Mutations in a minibinder designed against a zinc-finger domain-containing protein

The target is a zinc-finger domain-containing protein from Mycobacteriaceae, or possibly one domain of it.

Target sequence: MTVYDNTVPAIDCVEFVHLVDDLVDSDPQQWGAIVEKHLQDCPPCLVYLQQMLDLKILLNVAFDGEKLSNEQIAGVINAINAFRTSEQ

Starting minibinder sequence: GKKLSYKEARRELEKILKKIRKIKKKLFWLRFSKPGKKEKKKIKKIIKKEIKALKKELKSLIKKAGSKNLKLVAEIFLIFLERLKEALK

Predicted complex (target, then binder):
Amino acid sequence: MTVYDNTVPAIDCVEFVHLVDDLVDSDPQQWGAIVEKHLQDCPPCLVYLQQMLDLKILLNVAFDGEKLSNEQIAGVINAINAFRTSEQ
Amino acid sequence: GKKLSYKEARRELEKILKKIRKIKKKLFWLRFSKPGKKEKKKIKKIIKKEIKALKKELKSLIKKAGSKNLKLVAEIFLIFLERLKEALK
């Protein structure tokens, strides 16, 4: 893909698949330029990562020490329904 | 019937989420790795069985859920699994 210039190296979608669990379990501020470039260039990979993050956030919010408001619940349901419309 | 405690239900949903992540990983890998027809068919069959088992677990958790939040999470996970099942068609 990208080889010998000042641009950020590219990865393919198969390589990205192997990174997703680590990305979900890490701080987004630490993902780095290679991952960020791929997410900009590959909408299906962005959607995949977003879906996994949304499920993780849902679980954390539901079981966090904080109370869930009706608005927070509605917001999460709306994000999950967006999954349904954006999935292939 | 007997209800699950908050801590028990959280633990079960965390385990189920990890299984959902594995299923999605396999499904996404199939999309981009383009394996041979025989391997693709084998992996799809495995994913279908995994989805069926997780749906059964989630339906059981919904019945045992002692709180609105636990039931809501399990129901949303069930919706997500239905989407993954449709992607196999």
């Amino acid at each position: 893909m990208t080889v010998y210039d000042n641009t950020v190296p590219a990865i393919d979608c198969v390589e990205f698949v192997h990174l997703v669990d680590d990305l979900v379990d890490s701080d987004p501020q630490q993902w780095g330029a290679i991952v960020e470039k791929h997410l900009q260039d590959c909408p299906p990979c962005l959607v995949y990562l977003q879906q996994m993050l949304d499920l993780k956030i849902l679980l954390n919010v539901a079981f966090d020490g904080e109370k869930l408001s009706n608005e927070q619940i509605a917001g999460v349901i709306n994000a999950i329904n967006a999954f349904r419309t954006s999935e292939q | 019937g007997k209800k699950l405690s908050y801590k028990e239900a959280r633990r079960e949903l965390e385990k189920i989420l990890k299984k959902i992540r594995k299923i999605k990983k396999k499904l996404f890998w199939l999309r981009f790795s383009k394996p041979g027809k025989k391997e693709k068919k084998k992996i799809k069959k495995i994913i279908k069985k995994e989805i069926k088992a997780l749906k059964k677990e989630l339906k059981s958790l919904i019945k045992k859920a002692g709180s609105k939040n636990l039931k809501l999470v399990a129901e949303i996970f069930l919706i997500f699994l239905e989407r993954l099942k449709e992607a196999l068609k």

All structures and effects on binding are computed predictions, not measurements.

1. K24T with F80Q is predicted to be tolerated, leaving the starting design as the best design so far. Binder T24 keeps the lysine's contacts with target Y48 and M52 but lacks its salt bridge to E87. Binder F80 lies against target Q51, M52, L55 and F83, whereas glutamine retains L55 and hydrogen-bonds to Q51. The new bond may offset the lost contacts.

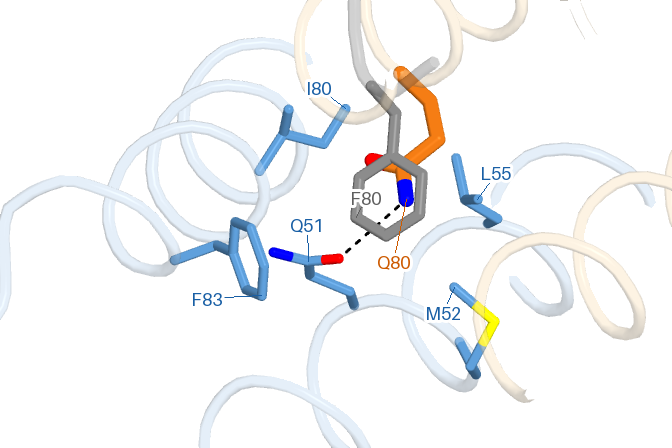
Binder mutation F80Q, with the old side chain in gray, the new one in orange and target Q51, M52, L55, I80 and F83 in blue. Each close-up shows one of several predicted models, with close polar atoms joined by dashes; the text goes by what most predictions agree on, which may be fewer bonds.

2. N69D with I79W is predicted to be strongly damaging and is not kept. In the starting design, N69 on binder helix 3 hydrogen-bonds to the backbone of target A62 and touches L68, while binder I79 has no consistent partner. The variant cannot be placed reliably on the target. Aspartate lacks the amide hydrogens that asparagine can donate, which is one possible cause.

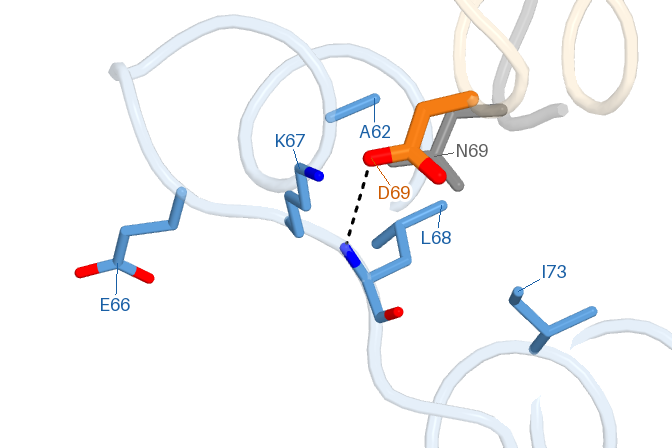
Binder mutation N69D near target A62, E66, K67, L68 and I73.

3. With S33N, N69L and F80M, predicted affinity is much lower, and the starting design stays. Again the binding arrangement is uncertain. Binder S33 only grazes target V14 beforehand, so suspicion falls more on the other mutations: leucine cannot form the side-chain hydrogen bond to target A62, and methionine replaces a ring lying against target M52, L55 and F83.

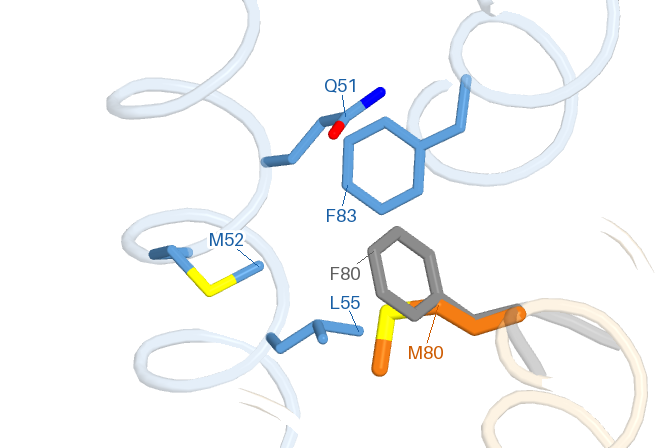
Binder mutation F80M, overlaid on the earlier design's pose, with target Q51, M52, L55 and F83.

4. The variant carrying E14Y and I76M has much lower predicted affinity and is set aside. On binder helix 1, Y14 keeps the contact with target L59 and adds a hydrogen bond to N60. On helix 3, M76 reaches target V76 and I77 as well as the isoleucine's partners, L58 and I80. These added contacts do not explain the decline.

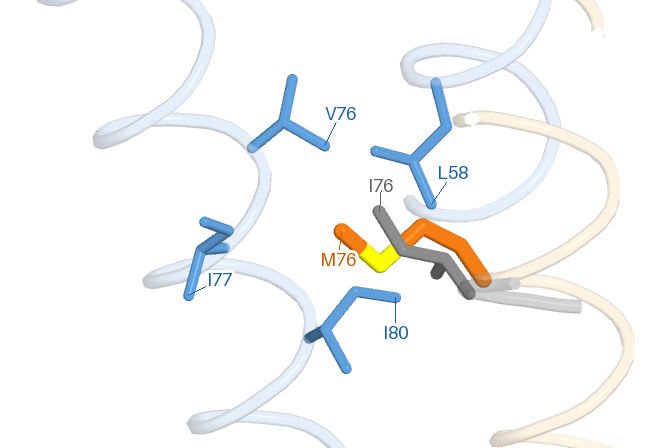
Binder mutation I76M beside target L58, V76, I77 and I80.

5. Y6I with F32Y is predicted to be advantageous, and this variant becomes the best design so far. The mutations lie at opposite ends of binder helix 1. I6 preserves the hydrophobic contact with target F63 but gives up the tyrosine's hydrogen bond to the A62 backbone, which therefore seems dispensable. Binder Y32 touches target C13, as phenylalanine does. Between them, binder L17 gains contact with target K56, and binder R21 bonds to the backbone of target D21, perhaps reflecting a better-seated helix.

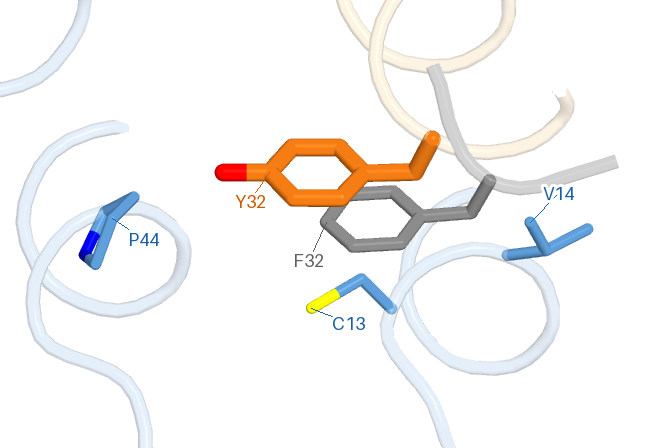
Binder mutation F32Y with target C13, V14 and P44.

6. Adding A9L and S33H is predicted to be strongly damaging, so neither is retained. Binder A9 lightly brushes target F63, but the larger leucine finds no stable contact. Binder H33, like serine, only skims target V14. Elsewhere, binder L70 shifts from target F63 to A62, and binder R21 loses its bond to the target D21 backbone. Extra bulk at position 9 may disturb the fit around target F63.

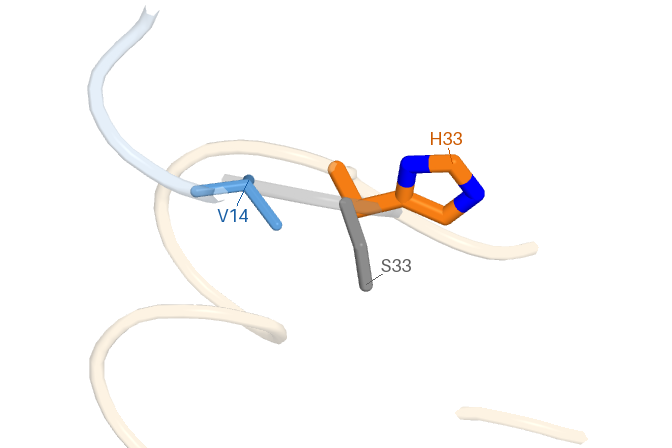
Binder mutation S33H beside target V14.

7. Predicted affinity is much lower with A9R, L13Q and A87Q, and the variant is dropped. No dependable model of the complex emerges. Beforehand, binder L13 rests against target L59, while the two alanines lie just within reach of target F63 and E87, respectively. Charged and polar side chains at positions 9 and 13 plausibly suit the hydrophobic surface of target L59 and F63 poorly.

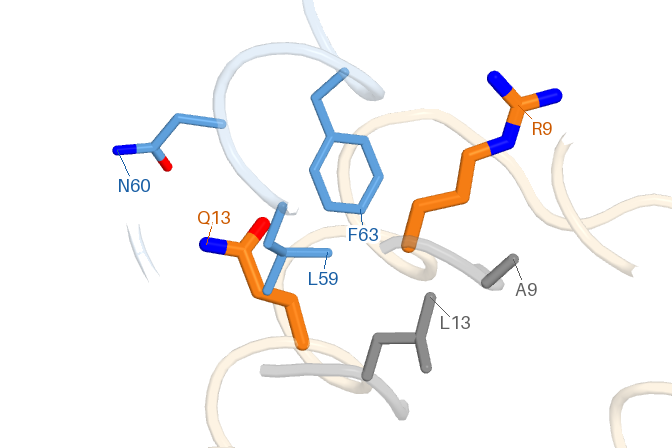
Binder mutations L13Q and A9R, overlaid on the earlier design's pose, with target L59, N60 and F63.

8. K24R, L70A and I79Y together give higher predicted affinity, and all are carried forward. Binder R24 retains the contacts with target Y48 and M52 and the salt bridge to E87, while adding contact with F83 and a hydrogen bond to Q51. Binder I79 scarcely reaches target I80, whereas tyrosine lies against I77 and I80 and hydrogen-bonds to N81. Binder A70 still touches target F63 despite its smaller size. Arginine and tyrosine both combine reach with hydrogen-bonding groups, which may underlie the shared gain.

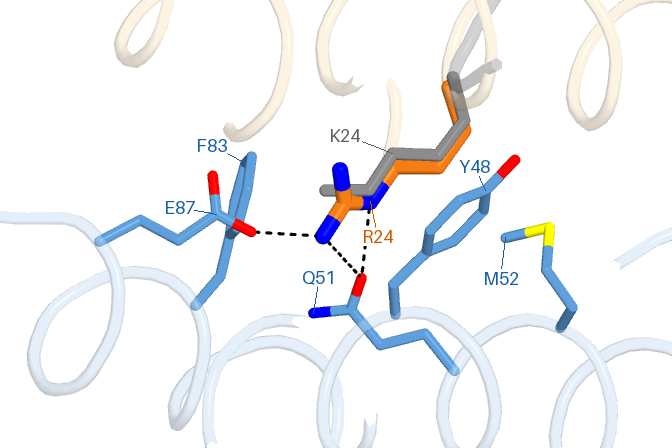
Binder mutation K24R among target Y48, Q51, M52, F83 and E87.

9. S33N with E86Q leaves predicted affinity essentially unchanged, and the best design so far stands. Binder position 33 loses its marginal contact with target V14. Binder E86 forms a salt bridge with target R84, which the neutral glutamine only brushes. Neither interaction appears essential, and S33N now seems an unlikely cause of the decline in variant 3.

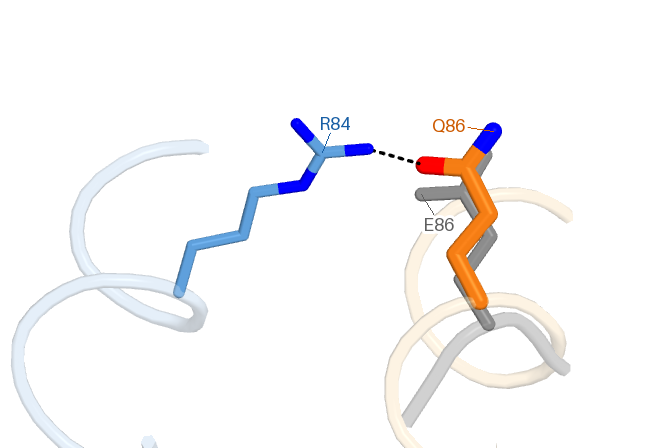
Binder mutation E86Q beside target R84.

10. The pair L17A and R21E is predicted to be severely damaging and is discarded. In the middle of binder helix 1, L17 covers target L55 and L59, which alanine hardly reaches. Binder R21 forms salt bridges with target D21 and D25, bonds to the D21 backbone and touches V24 and M52. Glutamate keeps only the M52 contact and puts negative charge close to target D21. Repulsion and lost hydrophobic contact probably both contribute.

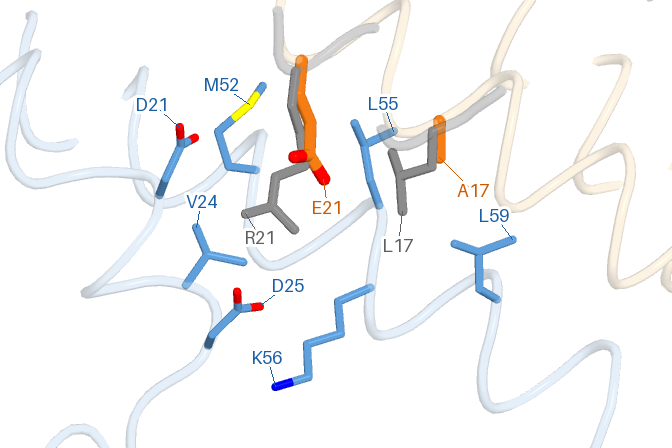
Binder mutations R21E and L17A with target D21, V24, D25, M52, L55 and L59.

11. With R83V and A87R, predicted affinity is higher, making this the best design so far. Near the end of binder helix 3, V83 meets target I80, F83 and R84, where arginine meets only I80. Binder R87 keeps the alanine's contact with target F83 and hydrogen-bonds to the backbones of F83, S86 and Q88 and to the S86 side chain. Binder Y79 also gains a hydrogen bond to target R84. Valine may suit this hydrophobic and basic patch better than a positive side chain, although the mutations are not tested separately.

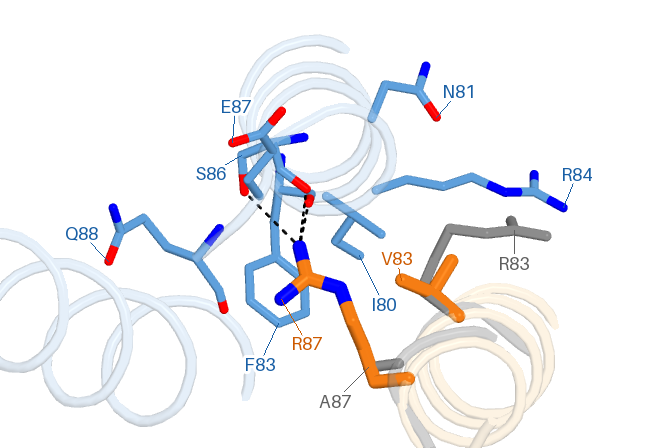
Binder mutations A87R and R83V with target I80, F83, R84, S86 and Q88.

12. A9Y combined with R24I is predicted to be strongly damaging and is not adopted. Binder Y9 touches target F63, as alanine now does. Binder I24 keeps target Y48 and M52 but cannot hydrogen-bond to Q51. In addition, binder L17 loses target L59, and binder R21 loses target V24 and its bond to the D21 backbone. Because a short side chain at position 24 is tolerated in variant 1, bulk at position 9 may be the larger problem.

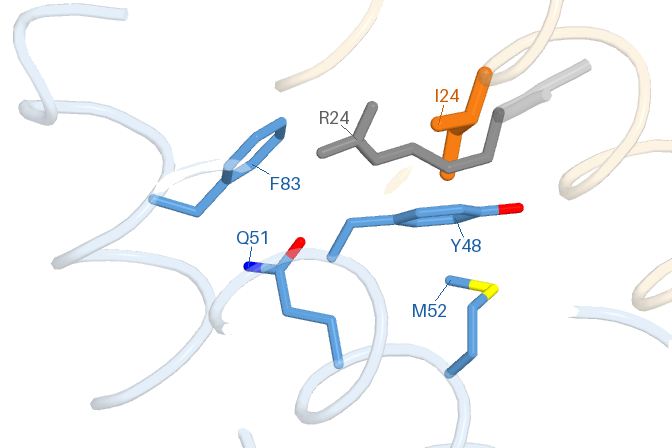
Binder mutation R24I near target Y48, Q51, M52 and F83.

13. Predicted affinity is lower with R24Y and F28K, and neither is kept. Binder Y24 preserves the arginine's contacts, including a hydrogen bond to target Q51, and adds F83. Binder F28 spans target C13, V17, P44, C45 and Y48, of which lysine retains only Y48. Removing the aromatic ring from this largely nonpolar patch is the likelier cause, even though binder Y32 picks up target V17 and C45.

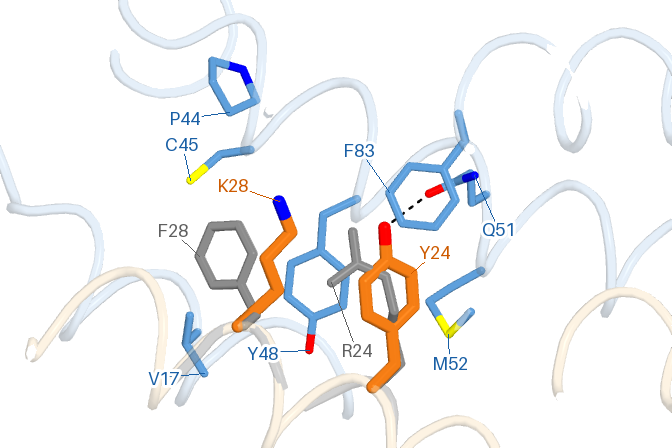
Binder mutations R24Y and F28K with target V17, P44, C45, Y48, Q51 and M52.

14. K45R, V83R and R87M are together predicted to be damaging, so the best design so far is unchanged. Position 45, on binder helix 2, has no persistent target contact with either side chain. Binder M87 still touches target F83 but forms none of the arginine's hydrogen bonds. With arginine restored at binder position 83, both that residue and binder Y79 lose contact with target R84, possibly through repulsion between the positive charges.

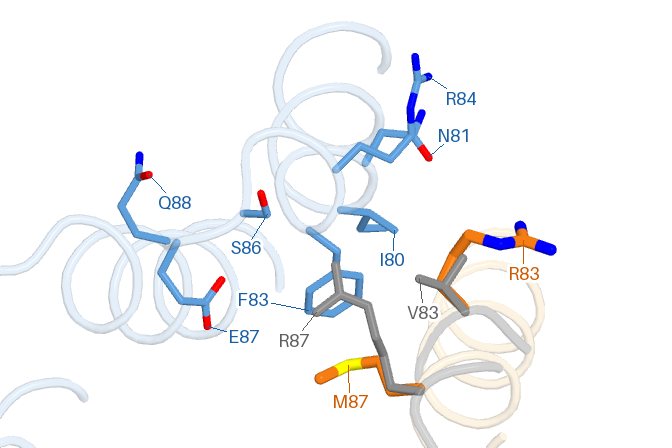
Binder mutations R87M and V83R near target I80, F83, R84, S86 and Q88.

15. E14R with R87A is predicted to be tolerated but is not carried forward. Binder position 14 touches target L59 with either charge. Binder A87 contacts target E87 and lacks the hydrogen bonds to F83, S86 and Q88, while binder R31 gains a salt bridge to target E87. The lost bonds thus seem replaceable, which suggests, without proving, that binder position 83 matters more in variants 11 and 14.

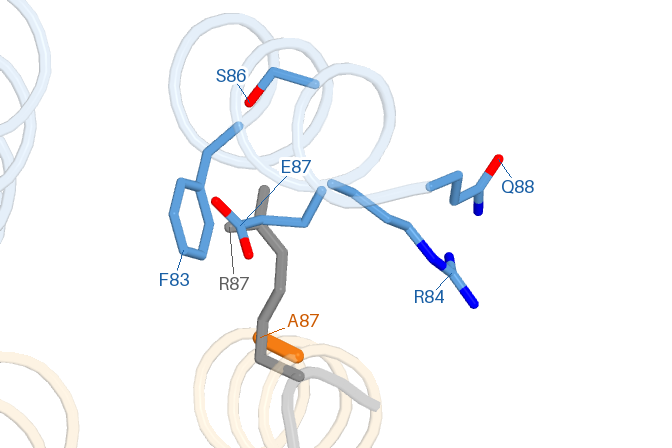
Binder mutation R87A with target F83, R84, S86, E87 and Q88.

16. For E14R, R21H and N69L, predicted affinity is much lower, and the variant is rejected. Binder R14 again touches target L59. Binder H21 hydrogen-bonds to target D21 and Y48 but lacks the arginine's salt bridges to D21 and D25. Binder L69 stays against target A62 without bonding to its backbone. Since E14R is tolerated in variant 15, the lost polar interactions at positions 21 and 69 are the more probable causes.

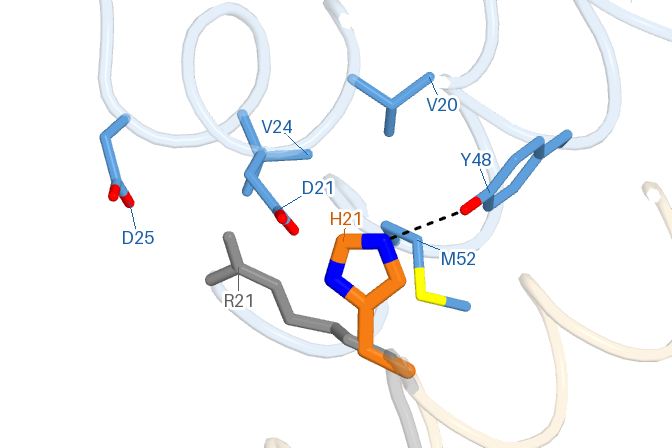
Binder mutation R21H among target D21, V24, D25, Y48 and M52.

The best design overall is variant 11, which carries Y6I, K24R, F32Y, L70A, I79Y, R83V and A87R. Its predicted affinity is much higher than that of the starting design, and its interface is modelled with confidence.

Final minibinder sequence: GKKLSIKEARRELEKILKKIRKIRKKLFWLRYSKPGKKEKKKIKKIIKKEIKALKKELKSLIKKAGSKNAKLVAEIFLYFLEVLKERLK

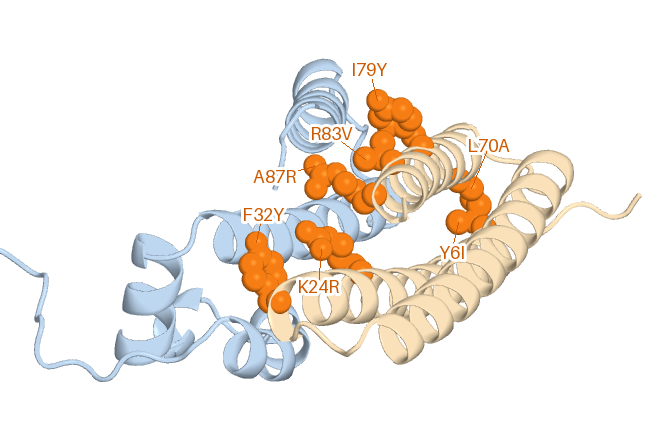
The whole final complex, with the target in pale blue, the binder in pale orange and side chains that differ from the start as orange spheres.

The predictions favor a binder whose helices 1 and 3 cover the target's hydrophobic surface and supply polar partners around it. Because every variant combines mutations, preferences at single positions are inferences. On helix 1, they favor a small A9 and nonpolar I6 and L13 around target F63, leucine at position 17 against target L55 and L59, and an aromatic ring at position 28 over target V17, P44, C45 and Y48. Arginine is favored at binder position 21, facing target D21 and D25, and suits position 24, beside target Q51.

On helix 3, the predictions favor asparagine at position 69 for the target A62 backbone, tyrosine at 79 for target I80, N81 and R84, and a compact valine at 83 against target I80, F83 and R84. Binder V73, I76 and F77 provide hydrophobic contact along target L55, L58 and L59, while binder positions 14, 80, 86 and 87 each accept at least one alternative. The predictions disfavor bulk at binder position 9, loss of hydrophobic side chains at 13, 17 or 28, loss of positive charge at 21, replacement of the amide at 69, and the pairing of E14Y with I76M, whose extra contacts come with much lower predicted affinity.